# Designing a nanobody against an actinomycete monooxygenase-family protein

The target is an actinomycete protein, or one domain of it, from the antibiotic biosynthesis monooxygenase subfamily. The site is a largely helical surface bordered by strands and loops. Every structure and binding effect described here is computed, not measured.

Target sequence: MAVWEIVRITVPEGEQEDFETVVRRYLPALQEEKGCLDLKLLRATDAEGALLLCVAWESKEYHTEVFTKTETFAEFAGVMAPYFVSPPEAFHAEVVINGLDSTR

Starting nanobody: EVQLVESGGGLVQPGGSLTLSCAASGFTFSDYYMAWYRQAPGKKRELVAYIFNDGLINYMKSVKGRFTISRDNAKNSVYLQMNSLRAEDTAVYYCAAIEPYSLGPYWGQGTLVTVSS

The predicted pose of the binder on its target:
């Protein structure tokens, strides 16, 4: 069962699109991580400068014990860091309800 | 309280060398990626090098072979040895501490390096 990492990120006013571009640049590297199953970057529409980075991992341990010790992590974290207004809030979650058919 | 204090910046001629130091406190030093960033006038702050414990080290392409990052966990310190300096290396250099799980960077105040003849 996939485990989702949820990261709430706040970037400076006017820098959201630049930040989104940085994240998009690293998608090929993340696709090479076999334990990285999905990534969504959500832009908050009612909280200025806020985004949610949501990453599906094959396990919590793959994220916390394997991925965080890779060059991909270090480089990705390193290029994102200058955009953060404050340290992001982060946690892991599991899907307990997968309700509606996504093909709709 | 997390504190990072950089030192060692100054004026140097092209081809010269400087060593930057960063003293850290307020966290378990060995658990963090330590990094150097730099910001030239009118440019974005950019990653220069990172180091995690004794194992994982990397550099931006333009400084590889000229700069060496190292850390001393007993002294809670990280260093950047800068050799063969060029005018384009002129910038304010920042020490950063990045917690792997929260991604939250902590920044030092910066130290100015000027490479000019």
């Amino acid at each position: 069962m996939a485990v989702w990492e949820i990261v709430r990120i706040t970037v400076p006013e006017g820098e959201q699109e630049d930040f989104e571009t940085v994240v998009r640049r690293y998608l090929p590297a993340l696709q090479e991580e076999k334990g990285c199953l999905d990534l969504k970057l959500l832009r908050a529409t009612d909280a200025e400068g806020a985004l949610l980075l949501c990453v599906a991992w094959e396990s919590k341990e793959y994220h916390t014990e394997v991925f965080t010790k890779t060059e991909t992590f270090a480089e990705f974290a390193g290029v994102m860091a200058p955009y953060f207004v404050s340290p992001p809030e982060a946690f892991h979650a599991e899907v307990v309800i997968n309700g509606l058919d996504s093909t709709r | 309280e997390v504190q990072l204090v950089e030192s060692g910046g100054g004026l140097v001629q092209p081809g010269g060398s400087l060593t930057l130091s960063c003293a850290a406190s307020g966290f378990t030093f060995s658990d963090y990626y330590m990094a150097w960033y730099r910001q030239a006038p009118g440019k974005k702050r950019e990653l220069v090098a990172y180091i995690f414990n004794d194992g994982l080290i990397n550099y931006m392409k333009s400084v590889k072979g000229r700069f060496t990052i190292s850390r001393d966990n007993a002294k809670n310190s990280v260093y950047l040895q800068m050799n063969s300096l060029r005018a384009e290396d002129t910038a304010v250099y920042y020490c950063a501490a990045i917690e792997p799980y929260s991604l939250g960077p902590y920044w030092g105040q910066g130290t100015l390096v000027t490479v000019s003849s």

Numbering is sequential along each chain, not by an antibody scheme. The binder's CDR loops initially cover target residues including T68, F73, A74 and F84, while its framework meets target G78, A81 and P82. Each variant changes the baseline, meaning the best binder so far.

## 1. Y50V, Y101R, S102M and P105Y

Binder Y50 touches target A74, Y101 touches target T64, S102 grazes target P88 and A90, and P105 meets target A81 and F84. How does this variant compare with the baseline on predicted binding?

Result: Far behind it. No reliable pose emerges, so contacts cannot explain the loss.

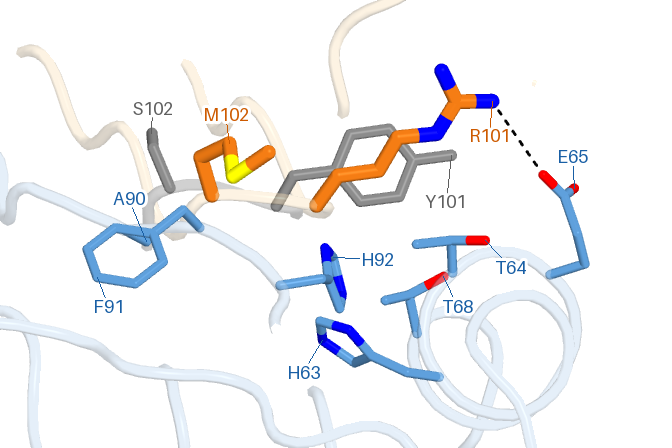
Y101R and S102M near target T64 and A90, with old side chains gray, new ones orange and target residues blue. These views use one predicted model apiece and draw its polar contacts as dashes; some don't hold up in repeat predictions, and the text doesn't count them.

## 2. Y33L, F52L and N53D

In CDR1, binder Y33 hydrogen-bonds to the target's T68 backbone and touches its F73 and A74. In CDR2, F52 meets target K69, while N53 has no steady partner. Is this variant predicted to bind more strongly?

Result: Yes, and it becomes the baseline. L33 loses the hydrogen bond but keeps the packing, and L52 adds target F73. Binder Y50 gains target E75, and binder I98 gains target A77. Smaller hydrophobic side chains may seat the helix better, though no change is isolated here.

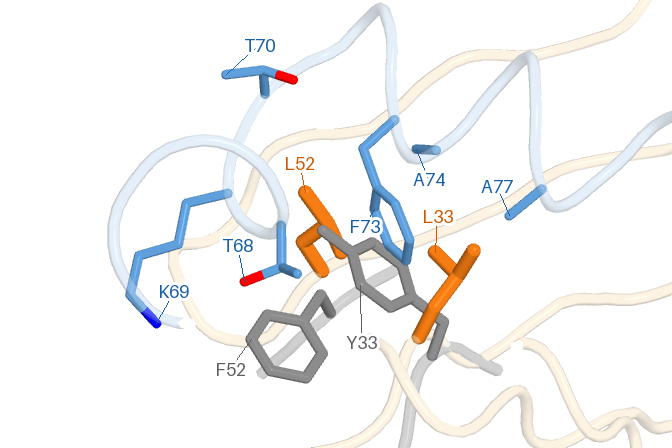
Y33L and F52L near target K69, F73 and A74.

## 3. L33I, Y50F and P100S

Binder L33 touches target F73 and A74, Y50 target A74 and E75, and P100 target T68 and F73. Is modelled binding tightened or loosened?

Result: Loosened, by the look of it. The replacements keep those partners, and binder L56 loses target T70, which does little to identify the cause.

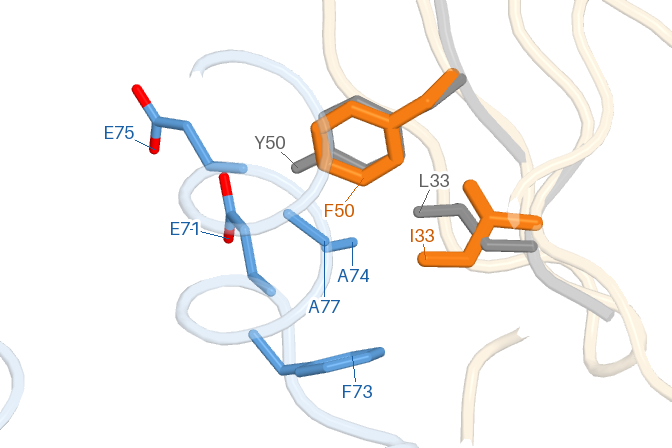
Y50F and L33I near target F73, A74 and E75.

## 4. L33T, L56F, Y101R and G104S

Binder L33 lies against target F73 and A74, L56 against target T70 and E71, and Y101 against target T64. G104 skims target P87 and P88. Is the predicted binder stronger or weaker than the baseline?

Result: Much weaker, with no dependable pose. Polar threonine may suit the hydrophobic patch poorly, but any of the changes could contribute.

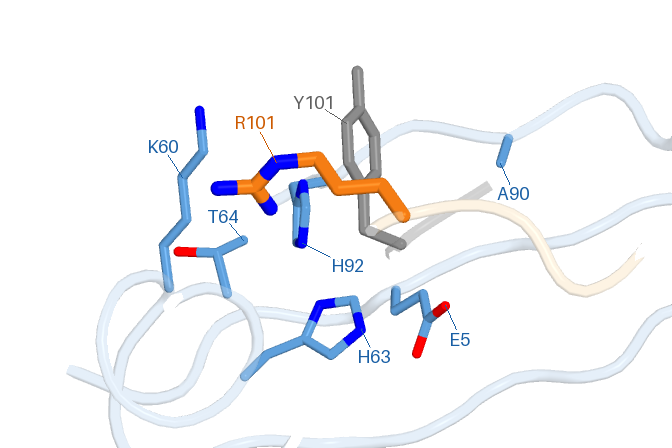
Y101R, laid onto the earlier design's pose, near target H63 and T64.

## 5. L33S, I98Y and P100W

Binder L33 covers target F73 and A74. In CDR3, I98 meets target A77, and P100 meets target T68 and F73. How does this variant's computed binding stack up against the baseline?

Result: Far behind it. The complex cannot be modelled confidently. The added aromatic rings may crowd the helix, while serine offers little hydrophobic surface.

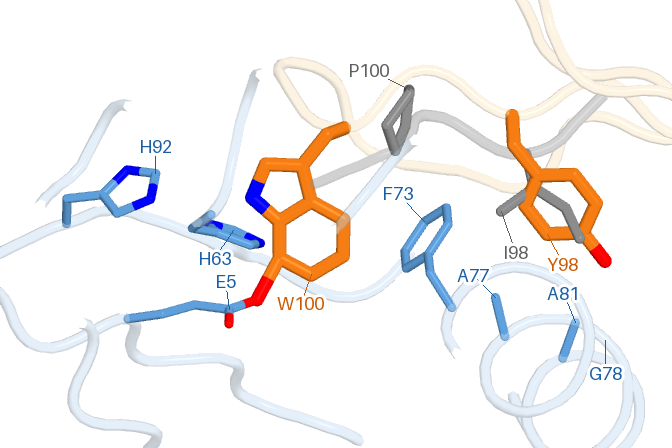
P100W and I98Y near target F73, A77 and A81.

## 6. N58L, I98F, Y101G and S102Y

Binder N58 hydrogen-bonds to target E71, I98 touches target A77, Y101 touches target T64, and S102 brushes target V7, P88 and A90. Is stronger binding expected?

Result: No, far weaker, and the pose is uncertain. Leucine cannot make asparagine's side-chain hydrogen bond, and a ring at binder position 98 may again be too bulky.

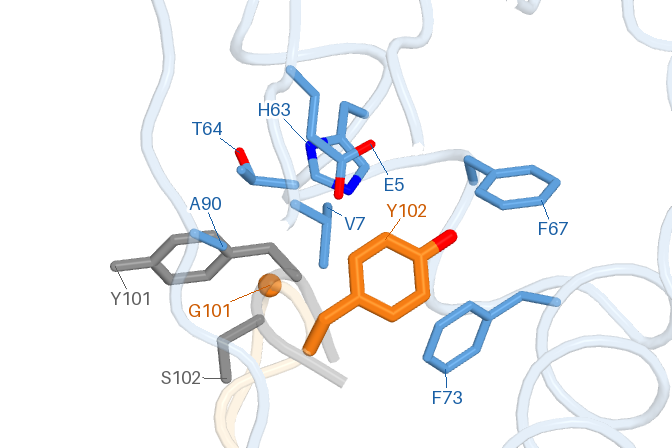
Y101G and S102Y near target V7, T64 and A90.

## 7. Y50F, L52H and S102F

Binder Y50 rests on target A74 and E75, and L52 on target K69 and F73. S102 grazes target V7, P88 and A90. Does predicted binding tighten or loosen?

Result: It appears to loosen greatly. H52 hydrogen-bonds to the target's T68 backbone, and binder D54 forms a salt bridge with target K69. However, F50 trades target E75 for F73, binder L33 loses target A74, and binder L56 leaves target T70 and E71 for K69. The new polar contacts may not repay the disturbed packing.

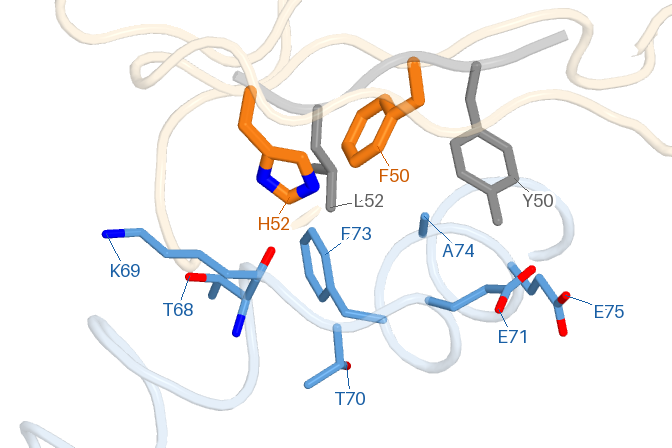
L52H and Y50F near target T68, K69 and F73.

## 8. S102M

Binder S102, in CDR3, only just reaches target V7, P88 and A90. Does methionine make a stronger or weaker predicted binder?

Result: A weaker one. M102 merely brushes target P88 and A90, suggesting extra bulk without useful packing.

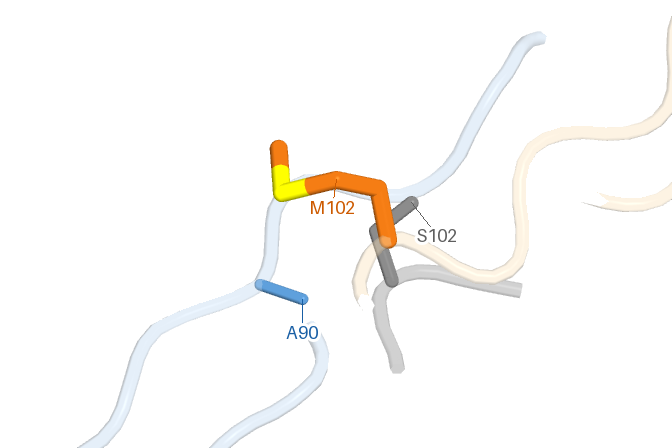
S102M beside target A90.

## 9. P105V

Binder P105, late in CDR3, sits against target A81 and F84. Where does this variant stand against the baseline on modelled binding?

Result: Ahead of it, so P105V is carried forward. Valine touches the same residues, leaving the gain unexplained by contacts. Its branched shape or freer backbone may suit this hydrophobic patch.

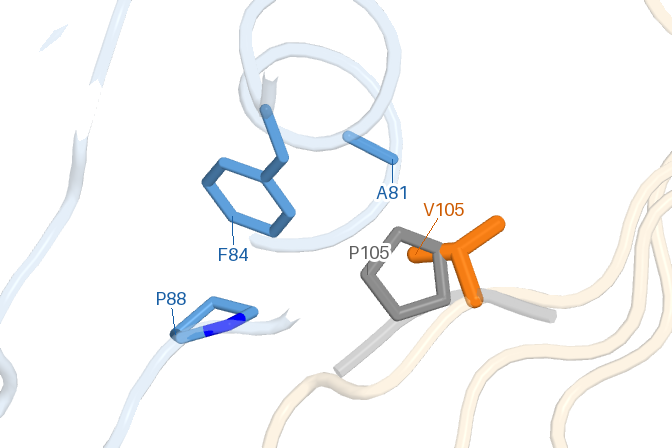
P105V near target A81, F84 and P88.

## 10. S30N, I57K, E99H and P100R

Binder S30, I57 and E99, one in each CDR, lack steady target contacts, while P100 touches target T68 and F73. Is this a stronger binder in the prediction?

Result: Yes, stronger, and all four changes join the baseline. R100 keeps proline's partners, K57 grazes target E71, and H99 grazes target F73, although a salt bridge between binder D53 and target K69 disappears. Added positive charge may suit the site's glutamates, but no single change can take the credit.

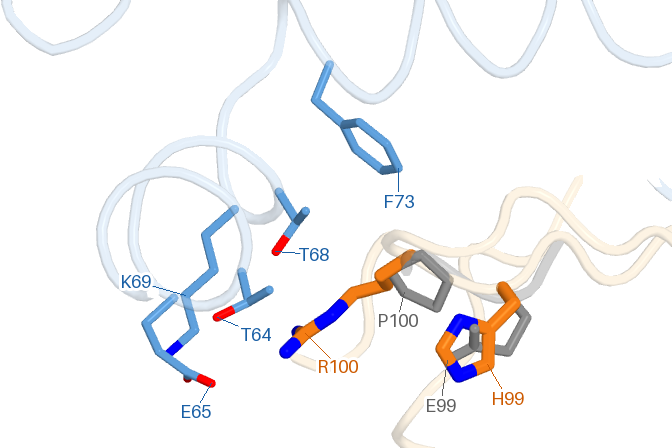
P100R and E99H near target E65, T68 and F73.

## 11. I98P

Binder I98 now lies against target A77 and A81. With proline, is computed binding tightened or loosened?

Result: Sharply loosened, it seems, with no trustworthy pose. Proline may both remove packing and distort the base of CDR3.

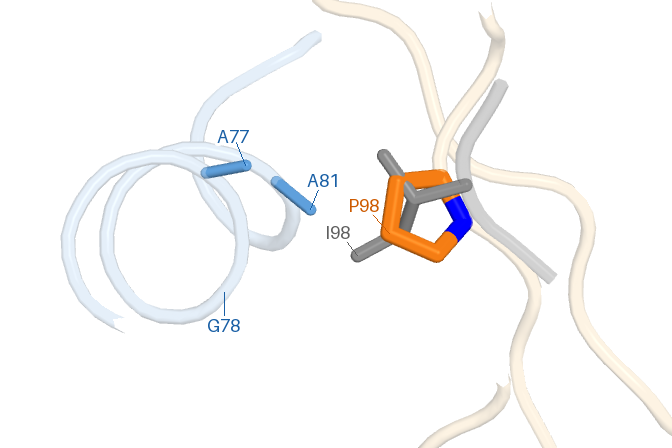
I98P, laid onto the earlier design's pose, near target A77, G78 and A81.

## 12. L33Y

Binder L33 now touches only target A74. Does restoring tyrosine give a stronger or weaker predicted binder?

Result: A weaker one. Y33 touches target F73, A74 and A77 and hydrogen-bonds to the target backbone at A74 and G78. Yet binder L52 loses target F73 and A74, and binder I98 loses target A77. The ring seems to gain contacts at its neighbours' expense.

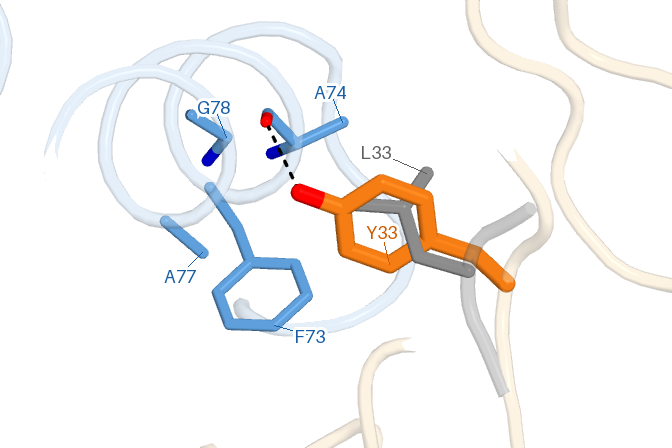
L33Y near target F73, A74, A77 and G78.

## 13. G104I

Binder G104, in CDR3, lightly brushes target P88. How does this variant compare with the baseline on expected binding?

Result: Roughly level, so glycine stays. I104 also only skims target P88, suggesting there is room here but little to grip.

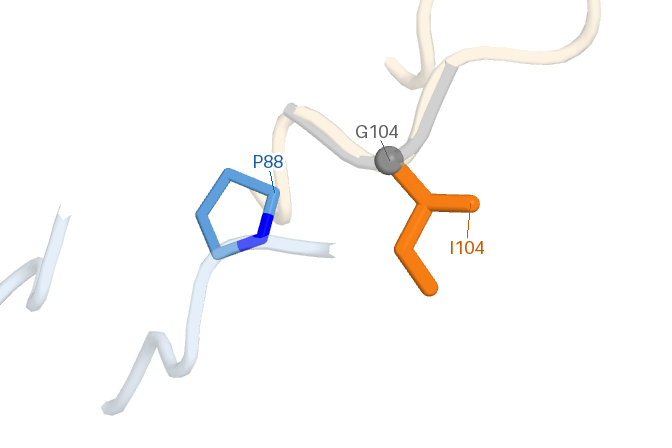
G104I beside target P88.

## 14. L33Y, K57I and R100P

Binder L33 touches target A74, K57 grazes target E71, and R100 meets target T68 and F73. Are these reversions predicted to strengthen binding?

Result: No, they weaken it. P100 keeps arginine's partners, I57 has no steady contact, and Y33 again bonds to the target backbone. Binder Y50 loses its hydrogen bond to target E75, L52 loses target F73, and I98 loses target A77. Tyrosine alone could account for much of this.

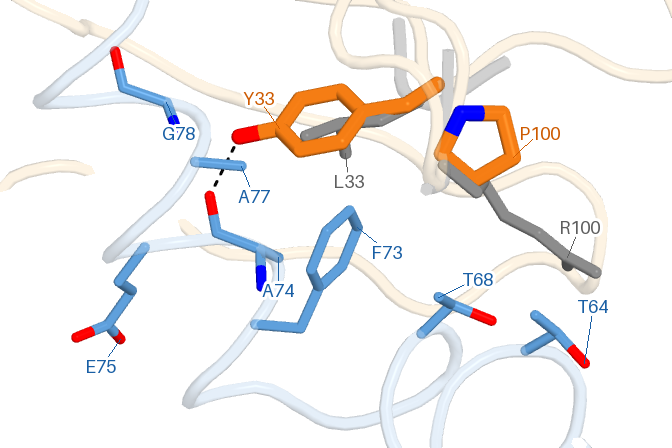
L33Y and R100P near target T68, F73 and A74.

## 15. Y101S

Binder Y101, midway along CDR3, rests on target T64. With serine, is modelled binding tightened or loosened?

Result: Seemingly neither, and tyrosine stays. S101 grazes target E5, H63, T64 and H92, while binder R100 gains a hydrogen bond to target T68. Either the ring contributes little or the new bond compensates.

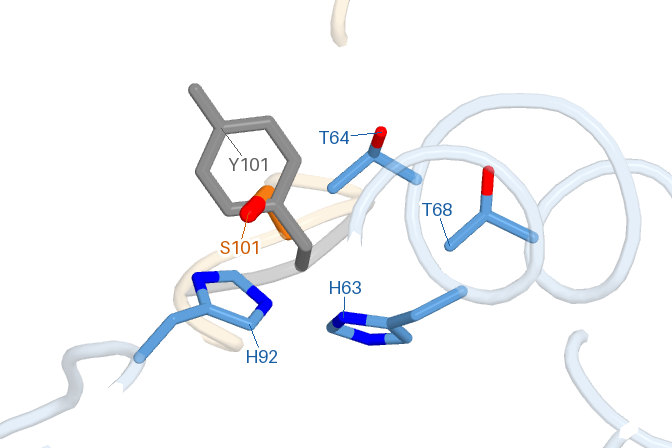
Y101S near target H63, T64, T68 and H92.

## 16. L33Y, R100D, L103T and V105I

Binder L33 touches target A74, R100 target T68 and F73, L103 target F73 and F84, and V105 target A81 and F84. Is the expected binder stronger or weaker than the baseline?

Result: Much weaker. Y33 repeats its pattern from variant 12, D100 hardly reaches arginine's partners, and neither T103 nor I105 packs against target F84. Poorer coverage of the target's two phenylalanines probably compounds tyrosine's cost.

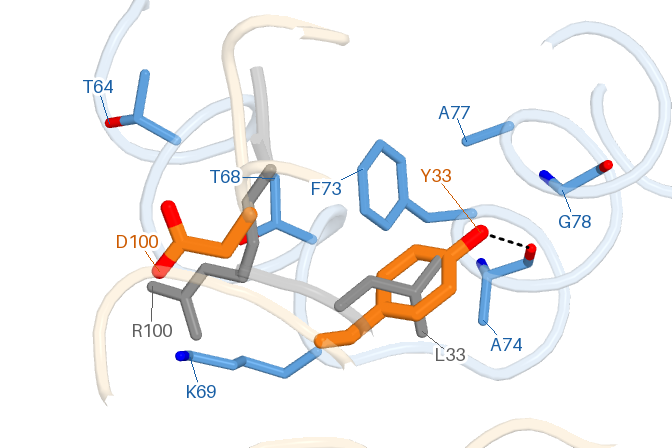
L33Y and R100D near target T68, F73 and A74.

## 17. L33Y, L52F, N58S and R100P

Binder L33 meets target A74, L52 target K69, F73 and A74, and R100 target T68 and F73. N58 hydrogen-bonds to target E71. How does predicted binding stack up against the baseline?

Result: Far behind it. Y33, F52 and P100 all touch target F73, but S58 only grazes target E75. Binder Y50 loses its hydrogen bond to target E75, L56 loses target E71, and binder K44 swaps its salt bridge with target D18 for contact with target Y83. The weakened polar network may explain part of the drop.

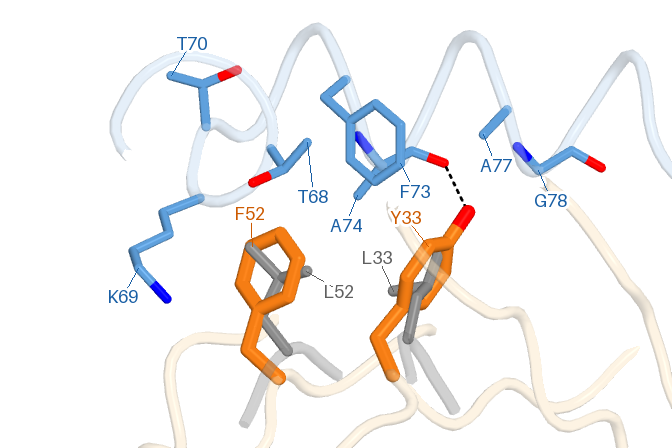
L52F and L33Y near target K69, F73 and A74.

## The final design

The best design is variant 10, predicted to bind far better than the start. It carries S30N, Y33L, F52L, N53D, I57K, E99H, P100R and P105V.

Final nanobody: EVQLVESGGGLVQPGGSLTLSCAASGFTFNDYLMAWYRQAPGKKRELVAYILDDGLKNYMKSVKGRFTISRDNAKNSVYLQMNSLRAEDTAVYYCAAIHRYSLGVYWGQGTLVTVSS

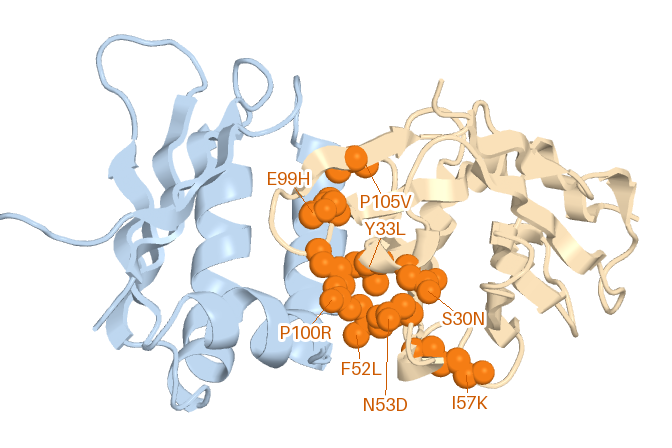
The final complex, with the target pale blue, the binder pale orange and side chains that differ from the start as orange spheres.

## What this target wants

The predictions favor medium-sized aliphatic side chains across the hydrophobic centre: binder L33 and L52 around target F73 and A74, binder I98 on target A77 and A81, and binder L103 and V105 around target F84. Single changes support leucine over tyrosine at 33, isoleucine over proline at 98, and valine over proline at 105. Framework residues Y37, L47 and W107 cover target G78, A81 and P82.

Around this centre, the favored model has hydrogen bonds from binder Y50 and N58 to the target's E71/E75 patch, and salt bridges from binder K44 to target E15 and D18. Binder R100 lies on target T68 and F73, though its benefit is never isolated. Binder positions 101 and 104 tolerate serine and isoleucine, respectively.

The predictions argue against tyrosine at binder position 33, proline at 98 and methionine at 102. Combined changes also cast doubt on aromatics at 98 or 102 and small polar residues at 33 or 103. Judge each new contact alongside what its neighbours lose.